Designing a minibinder for a DinB-like protein

This site asks a binder to cover greasy side chains while also satisfying the charges around them. The target, a DinB-like domain-containing protein from Chloroflexota, presents a phenylalanine-bearing loop beside a helix of mixed nonpolar, histidine and charged residues. Every structure and binding outcome here comes from computer prediction, with none measured.

Target sequence: MSDKHTLIQKRLHDEGEKLLTVFEGLTPEQWQTVIYTDGMTWTIKDLLAHQIAAEGEFQFYGRDVLNGGEGAPEGFDINAFNNREVAGKADRTAAQLLADFRATRQATIDFVATIRDDQFAWQGRHPFFGIMVIEDMFKLIYRHNMMHARDIRKALGTG

Starting binder, 87 residues: MDEERIFRRLLRLLERIRENDPRGRNRIFRFIRREAERNRDRALRALRRAARYVERKARRESGRRRRIYRAQHYFLRILIELFAPDD

In silico complex, binder last:
């Protein structure tokens, strides 16, 4: 297993566990705390739903690129996608969303194992960033989790 | 390119981005990738400076202008995360 596989799988696992620890430590009141208010109004629960959907979206377009496709369409409306996905998960409980995240993260880690070394340099269209290499798309998954974990800690005053 | 020139180039490129503009975001991504390959710390300092500038602008604005600055701030924060060193 190459250094890239090892690094990415370890980071996906470790940052996924760190994120889960943040959410599993929340009180029911904290799950309902509003964290974003300009445009959309999202709670911390909505933020977990968003991260699940974003990772699933990458799994879909990442597989397309690795099968020879172009990835996300140029006209992809990421704001509409995010709003639809978060709304579609509104009736799921916190426990269900935590289980969803664990399953989604495991699927991503398993997906990394199927990638050939040369495929990390393949390019495709990310729905937010446009053309980028597969390696960067995987790094973005856990880096995105890290950013939102910081936002949650800031919103809750927990450092 | 020195940090000041990177910062000014970032601001000019951000002003040209339209809403839902992955091509514009990709141009900035490639620019920062090149600068980070030359000197990661310098590129990150310029990114963090741009993020602070845009966040301050967002606080002073309302409506559509605030939403645009907040979207720019979010984009810059993800770039910072993508190029930050692994620990």
């Amino acid at each position: 297993m190459s250094d890239k596989h090892t690094l990415i799988q370890k980071r996906l696992h470790d940052e996924g566990e760190k994120l889960l620890t943040v959410f599993e430590g929340l009180t029911p009141e904290q799950w309902q705390t509003v964290i974003y208010t300009d445009g959309m109004t999202w709670t911390i629960k909505d933020l977990l739903a968003h991260q699940i959907a974003a990772e699933g979206e990458f799994q879909f377009y990442g597989r397309d690129v690795l099968n020879g496709g172009e990835g996300a369409p140029e006209g992809f409306d990421i704001n509409a996608f995010n709003n639809r996905e978060v709304a579609g998960k509104a009736d799921r409980t916190a426990a269900q969303l935590l289980a969803d995240f664990r399953a989604t993260r495991q699927a991503t880690i398993d997906f990394v194992a199927t990638i050939r070394d040369d495929q990390f340099a393949w390019q495709g269209r990310h729905p937010f960033f446009g053309i980028m290499v597969i390696e960067d798309m995987f790094k973005l998954i856990y880096r995105h989790n890290m950013m939102h974990a910081r936002d949650i800690r800031k919103a809750l005053g927990t450092g | 390119m020195d940090e000041e020139r990177i910062f000014r180039r970032l601001l000019r490129l951000l002003e040209r981005i339209r809403e839902n503009d992955p091509r514009g975001r990709n141009r900035i991504f490639r620019f920062i990738r090149r600068e980070a390959e030359r000197n990661r710390d310098r590129a990150l300092r310029a990114l963090r400076r741009a993020a602070r500038y845009v966040e301050r602008k967002a606080r002073r604005e309302s409506g559509r202008r605030r939403r645009i600055y907040r979207a720019q701030h979010y984009f810059l924060r993800i770039l910072i995360e993508l190029f930050a060193p692994d620990d």

In the starting model, binder helix 2 lies along the target loop containing F128 and F129. Binder helix 4 spans that loop and target M147, and the binder's tail reaches target R11 and R143. All edits are to the binder. Each mutant is made from the running best, initially the starting design, and compared with it.

1. What follows from R66Y in helix 4 and D86K in the tail? Prediction: the mutant is a poorer binder. Y66 rests against target D38, which the arginine only grazed. D86 had salt bridges to target R11 and R143, whereas K86 leans on target R143 and M146 and brings its positive charge near R11. Trading attraction for repulsion is the likely cost, though the edits are not tested separately. The starting design stays.

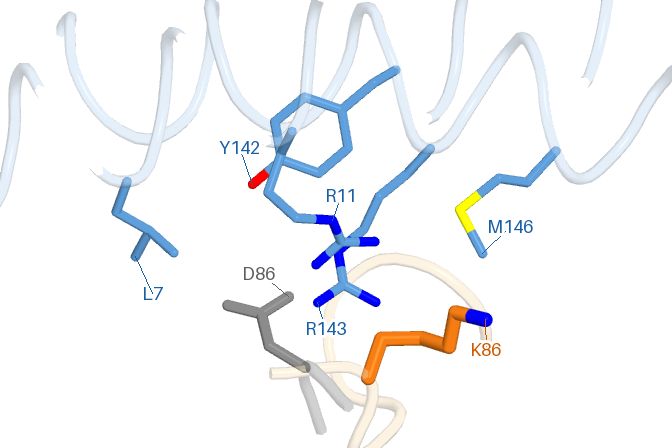
D86K near target R11, R143 and M146, with the old side chain in gray, the new one in orange and target residues in blue. These views use one predicted model apiece and draw its polar contacts as dashes; a bond that most other predictions lack is treated as absent in the text.

2. How does the binder fare with R66K and F75Y, both in helix 4? Prediction: the modelled interaction gets weaker. K66 loses the faint touch on target D38. Y75 meets target F128 and F129 as the phenylalanine did, but binder N26 no longer rests on F129. The added hydroxyl may sit awkwardly in this nonpolar spot. Neither edit is kept.

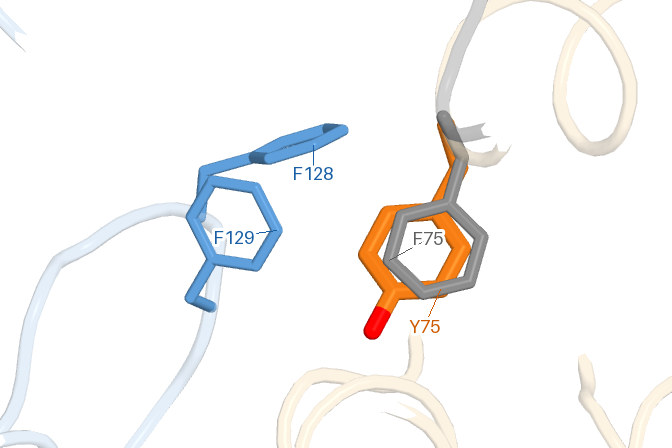
F75Y beside target F128 and F129.

3. What about R33E in helix 2 with E55N in helix 3? Prediction: affinity is essentially unchanged. R33 has no stable partner in the starting model, and E33 sits near the like charge of target D136. N55 gives up a marginal contact with target K154. Meanwhile binder R30 gains a hydrogen bond to the backbone of target I131, which might offset any repulsion. The starting design remains the running best.

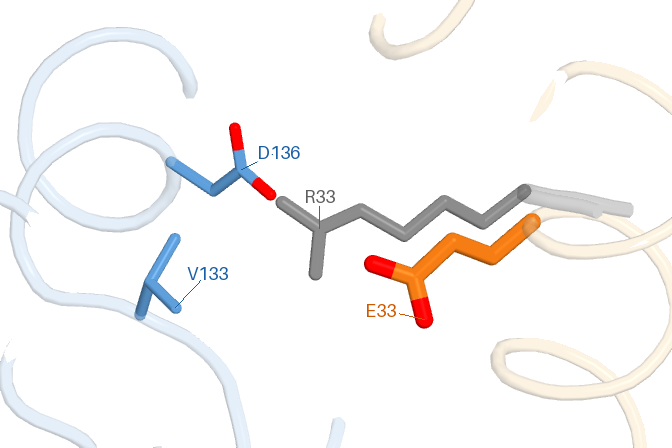
R33E near target V133 and D136.

4. What do R25F in helix 2 and Y74L in helix 4 do? Prediction: the pair is expected to reduce affinity. F25 still lies against target F128 but cannot make the arginine's hydrogen bond to its backbone. L74 keeps contact with target F128 and M147 but lacks the hydroxyl that bonded to H144. Greasy contact alone seems not to replace these polar links, and both edits are dropped.

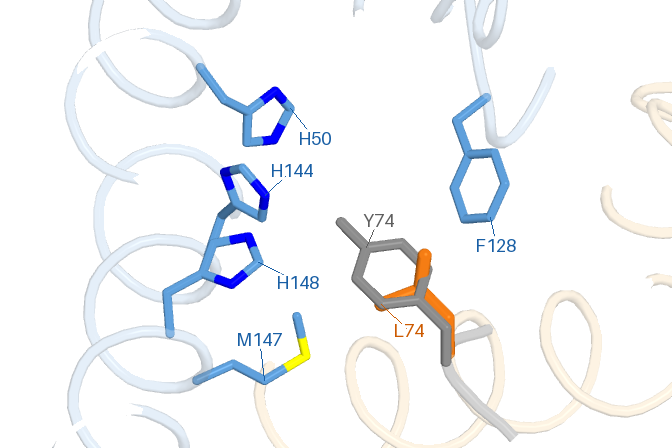
Y74L among target F128, H144, M147 and H148.

5. Helix 4 takes I78L and L79K: how does binding respond? Prediction: this mutant binds much more weakly. L78 adds target L140 and H144 to the isoleucine's contacts with F129 and M147. K79 still lies on target F129, but now places a charge by that nonpolar ring. Binder N26 also loses its hold on F129, and binder F29 leaves target M132. The lysine plausibly unsettles this patch. The mutant is set aside.

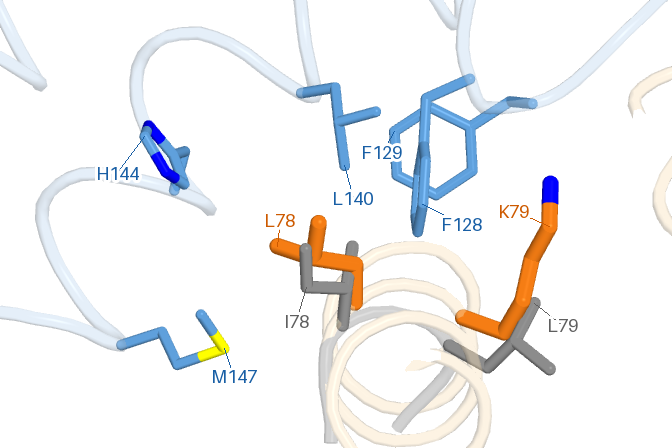
I78L and L79K with target F128, F129, L140, H144 and M147.

6. What happens when I78L is paired with D86E in the tail? Prediction: the mutant is a better binder. L78 touches target F128 and H144 as well as F129 and M147. The longer E86 keeps the salt bridges to target R11 and R143, adds one to K139, hydrogen-bonds to Y142 and rests on L7. Either edit could supply the gain, and both enter the new running best. Leucine's presence here also points to L79K as the trouble in mutant 5.

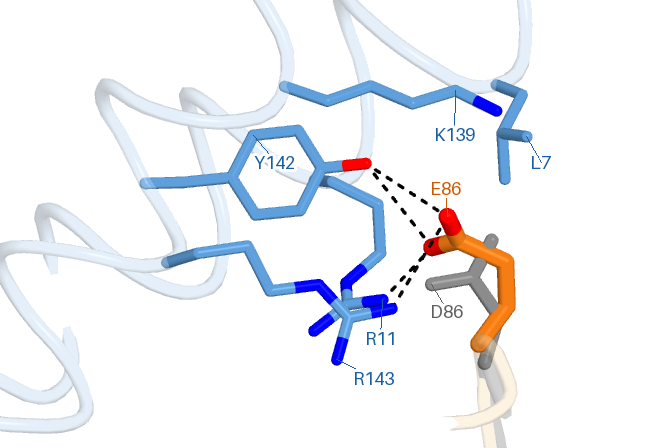
D86E among target L7, R11, K139, Y142 and R143.

7. How do L78R and L79I play out in helix 4? Prediction: the modelled interaction gets far weaker. R78 has the leucine's neighbors, target F128, F129, H144 and M147, and I79 still meets F129. The contacts alone therefore do not explain the drop. Burying a charge without an acidic partner is a likely penalty, and isoleucine's branching near the backbone may suit the helix less well. Both leucines stay.

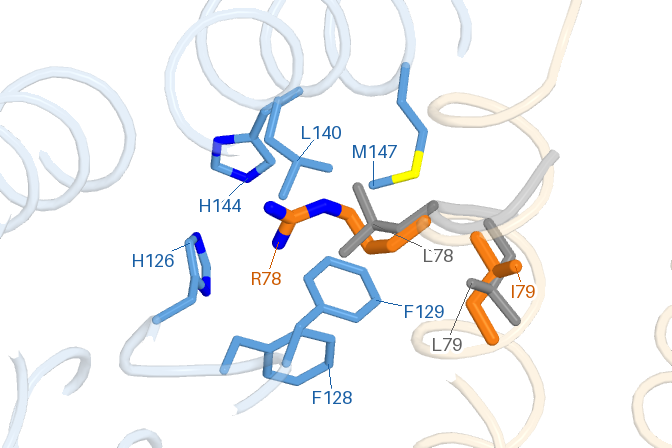
L78R and L79I with target F128, F129, H144 and M147.

8. What is the effect of F75S in helix 4 and P85I in the tail? Prediction: affinity is expected to fall. The small, polar S75 touches target F128 but no longer reaches F129. I85 keeps the backbone hydrogen bond to target R143 and adds contact with M146. A hydroxyl among aromatic rings, or a floppier tail without proline, could be responsible. The running best is unchanged.

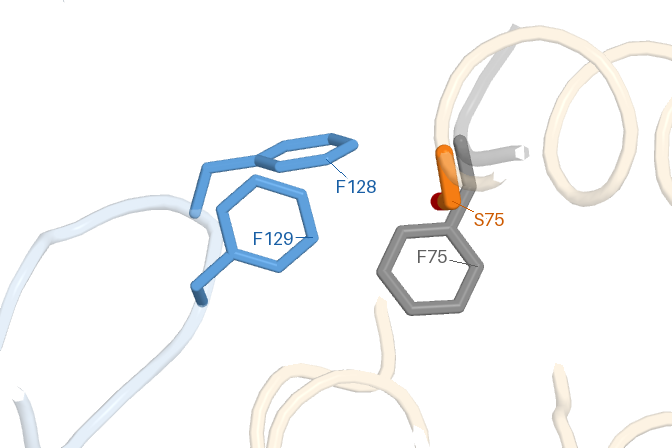
F75S next to target F128 and F129.

9. And R70H together with L78R, both in helix 4? Prediction: the result is a poorer binder. H70 trades a salt bridge with target D38 for a hydrogen bond. R78 again lies among target F128, F129, H144 and M147, while binder E81 stops resting on target R143. Two different pairings of L78R now lose ground, which suggests that this pocket disfavors the charge. Neither edit carries forward.

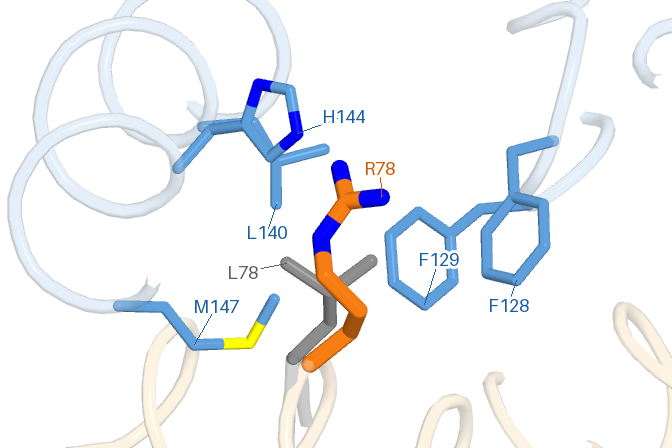
L78R among target F128, F129, L140, H144 and M147.

10. What comes of P22V in helix 2 and F75A in helix 4? Prediction: the mutant binds more tightly. Like the proline, V22 only skims the target, now along H126 to G130. A75 keeps contact with target F128 and gives up F129, while binder Y74 gains a hydrogen bond to target H148. A small nonpolar side chain may let helix 4 settle without serine's polar cost, or valine may improve helix 2. Both edits join the running best.

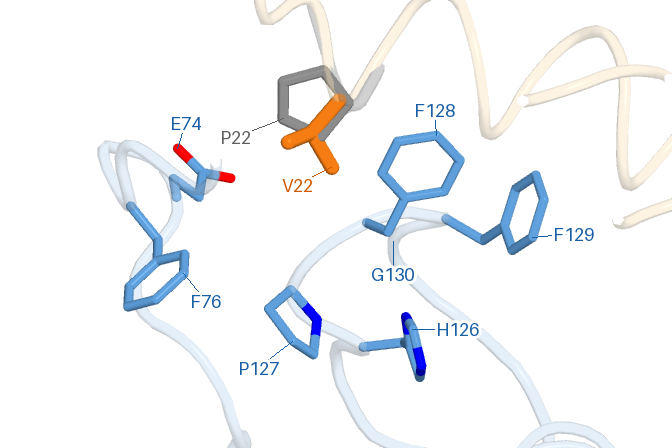
P22V beside target E74 and the loop from H126 to G130.

11. What changes with V22L in helix 2 and L79M in helix 4? Prediction: the modelled interaction is about as strong as before. L22 makes firmer contact than valine, reaching target E74, R125, F128, F129 and G130. M79 takes over the leucine's contact with target F129 and keeps the position nonpolar. The added contact brings no net benefit in this pair, so V22 and L79 remain.

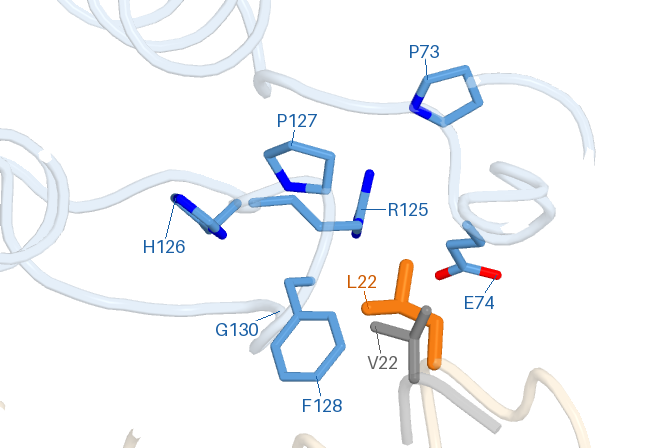
V22L near target E74, R125, F128 and G130.

12. How does helix 4 respond to L78Q and E81D? Prediction: the edits are expected to reduce affinity. Q78 retains target F129 and M147 but loses F128 and H144. The shorter D81 keeps its backbone hydrogen bond to target R143 and its salt bridge to R150, but no longer reaches M147. Binder Y74 also parts from target H148. Thinner nonpolar coverage probably accounts for the loss, and the mutant is discarded.

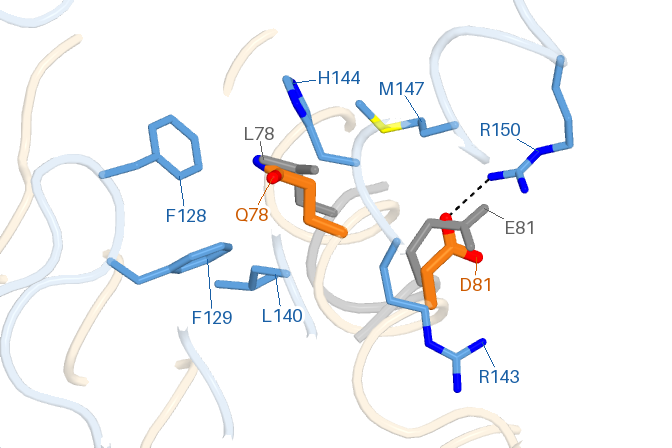
L78Q and E81D with target F128, F129, R143, H144, M147 and R150.

13. What do L78Y and L82K bring to helix 4? Prediction: the mutant is a far poorer binder. Y78 keeps the leucine's partners and adds target L140, including a backbone hydrogen bond. K82 rests on L140 and forms a salt bridge with target D136, where leucine made only light contact. Binder P85 loses its backbone bond to target R143. The new contacts do not explain the outcome, although crowding or burial of polar groups might. The running best stands.

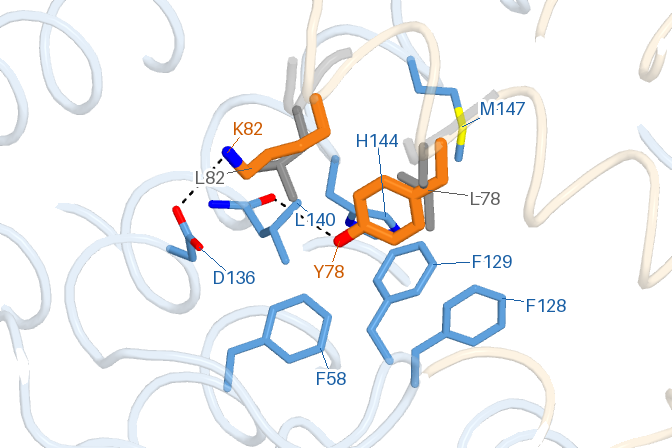
L78Y and L82K with target F128, F129, D136, L140, H144 and M147.

14. What about R70M in helix 4 with A84F in the tail? Prediction: binding strength hardly moves. In the running best, R70 lies against target D38 without a salt bridge, and methionine does the same. F84 finds no lasting partner, and the backbone bonds from binder positions 84 and 85 to target R143 disappear. New contacts elsewhere, such as binder F29 on target F129, may compensate. Neither edit is adopted.

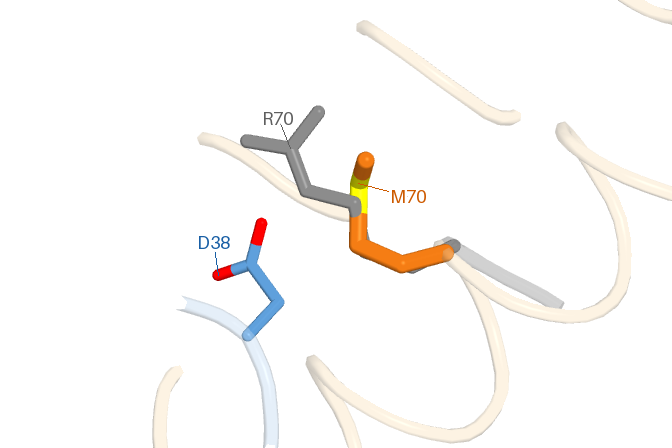
R70M beside target D38.

15. Helix 2 receives V22Q and R23H: what results? Prediction: the mutant binds about as well. Q22 hydrogen-bonds to the backbone of target P73, H126 and P127, which valine's side chain cannot do. H23 loses the arginine's salt bridge to target E74. Gain and loss may cancel, or both may matter little at this edge of the site. V22 and R23 are retained.

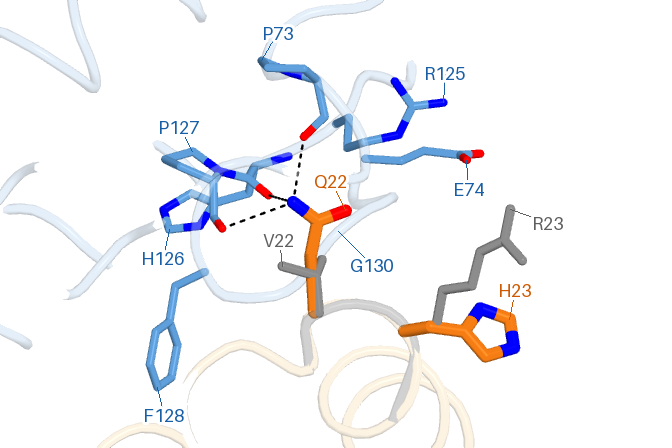
V22Q and R23H near target P73, E74, H126 and P127.

16. How do R70L in helix 4 and D87P at the tail's end compare? Prediction: expected affinity stays level. L70 keeps the contact with target D38, and binder R66 picks up a salt bridge to that residue. P87 rests on target R11, which the aspartate only brushed. As in mutant 14, position 70 appears able to do without its charge. The running best carries on unedited.

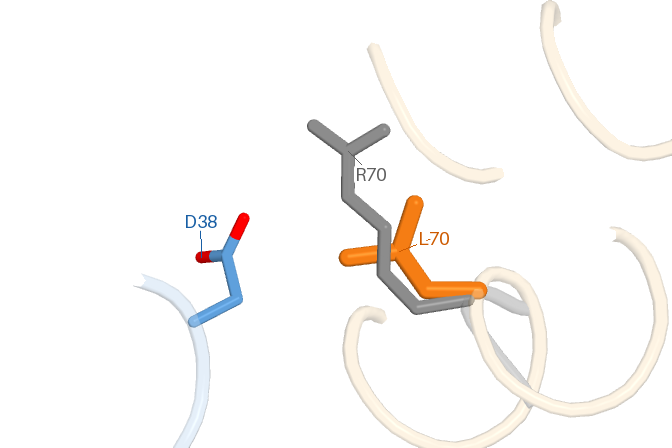
R70L beside target D38.

17. What happens with N20Y, in the loop before helix 2, and R25L within that helix? Prediction: the modelled interaction weakens. Y20 exchanges a hydrogen bond to target D77 for contact with target I78, N79 and F128. L25 stays against target F128 but loses the bond to its backbone. This echoes mutant 4 and hints that the arginine's bond matters, though R25 is never changed alone. Both edits are rejected.

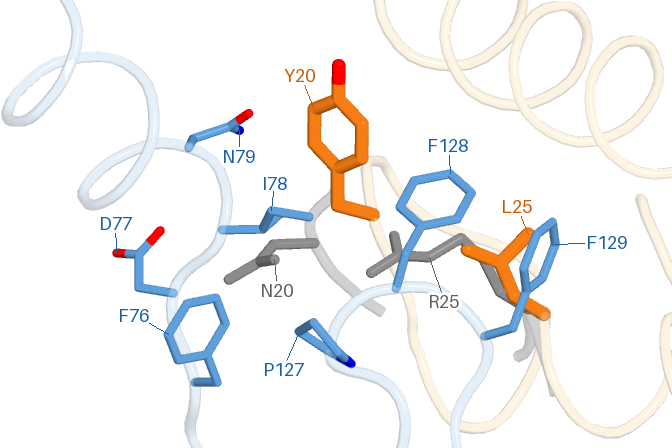
N20Y and R25L with target D77, I78, N79 and F128.

18. What is the outcome of N26L in helix 2 and R77Y in helix 4? Prediction: the mutant binds far more weakly. N26 hydrogen-bonded to the backbone of target F129 and I131, whereas leucine merely skims that loop. Y77 rests on target M147 and R150 but forfeits the salt bridge to D151. Binder Y74 also loses target H148. Removing polar anchors from both helices is the probable cause, and neither edit is kept.

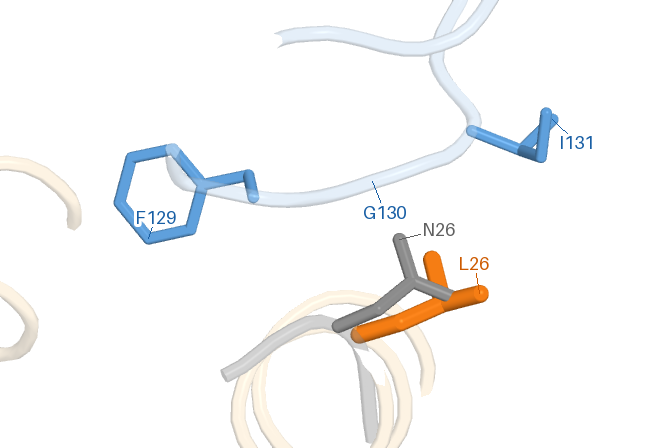
N26L beside target F129, G130 and I131.

The best design overall is mutant 10, which carries P22V, F75A, I78L and D86E. It is a far better predicted binder than the starting design, and its interface is modelled with confidence.

Final binder: MDEERIFRRLLRLLERIRENDVRGRNRIFRFIRREAERNRDRALRALRRAARYVERKARRESGRRRRIYRAQHYALRLLIELFAPED

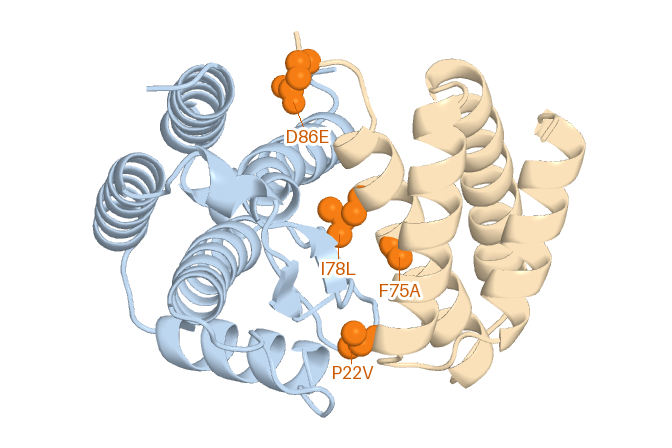
The final complex, with the target in pale blue, the binder in pale orange and side chains that differ from the start as orange spheres.

What does this target want from a binder? Since the edits come in pairs, preferences at single positions are inferences. The predictions favor a nonpolar center over target F128, F129 and M147: leucine at binder position 78, leucine or methionine at 79, and alanine at 75, seen together with valine at 22.

Around that center they favor precise polar links. Binder R25 and N26 bond to the target loop's backbone, and binder Y74 to target H144 and H148. Binder R77 pairs with target D151, binder E81 with target R150, and binder E86 with target R11 and R143. Binder positions 22 and 70 appear more forgiving.

The predictions argue against charged or polar side chains at binder position 78, lysine at 79, a positive charge at 86, and replacing the polar anchors with greasy groups. Extra contacts alone do not ensure tighter predicted binding.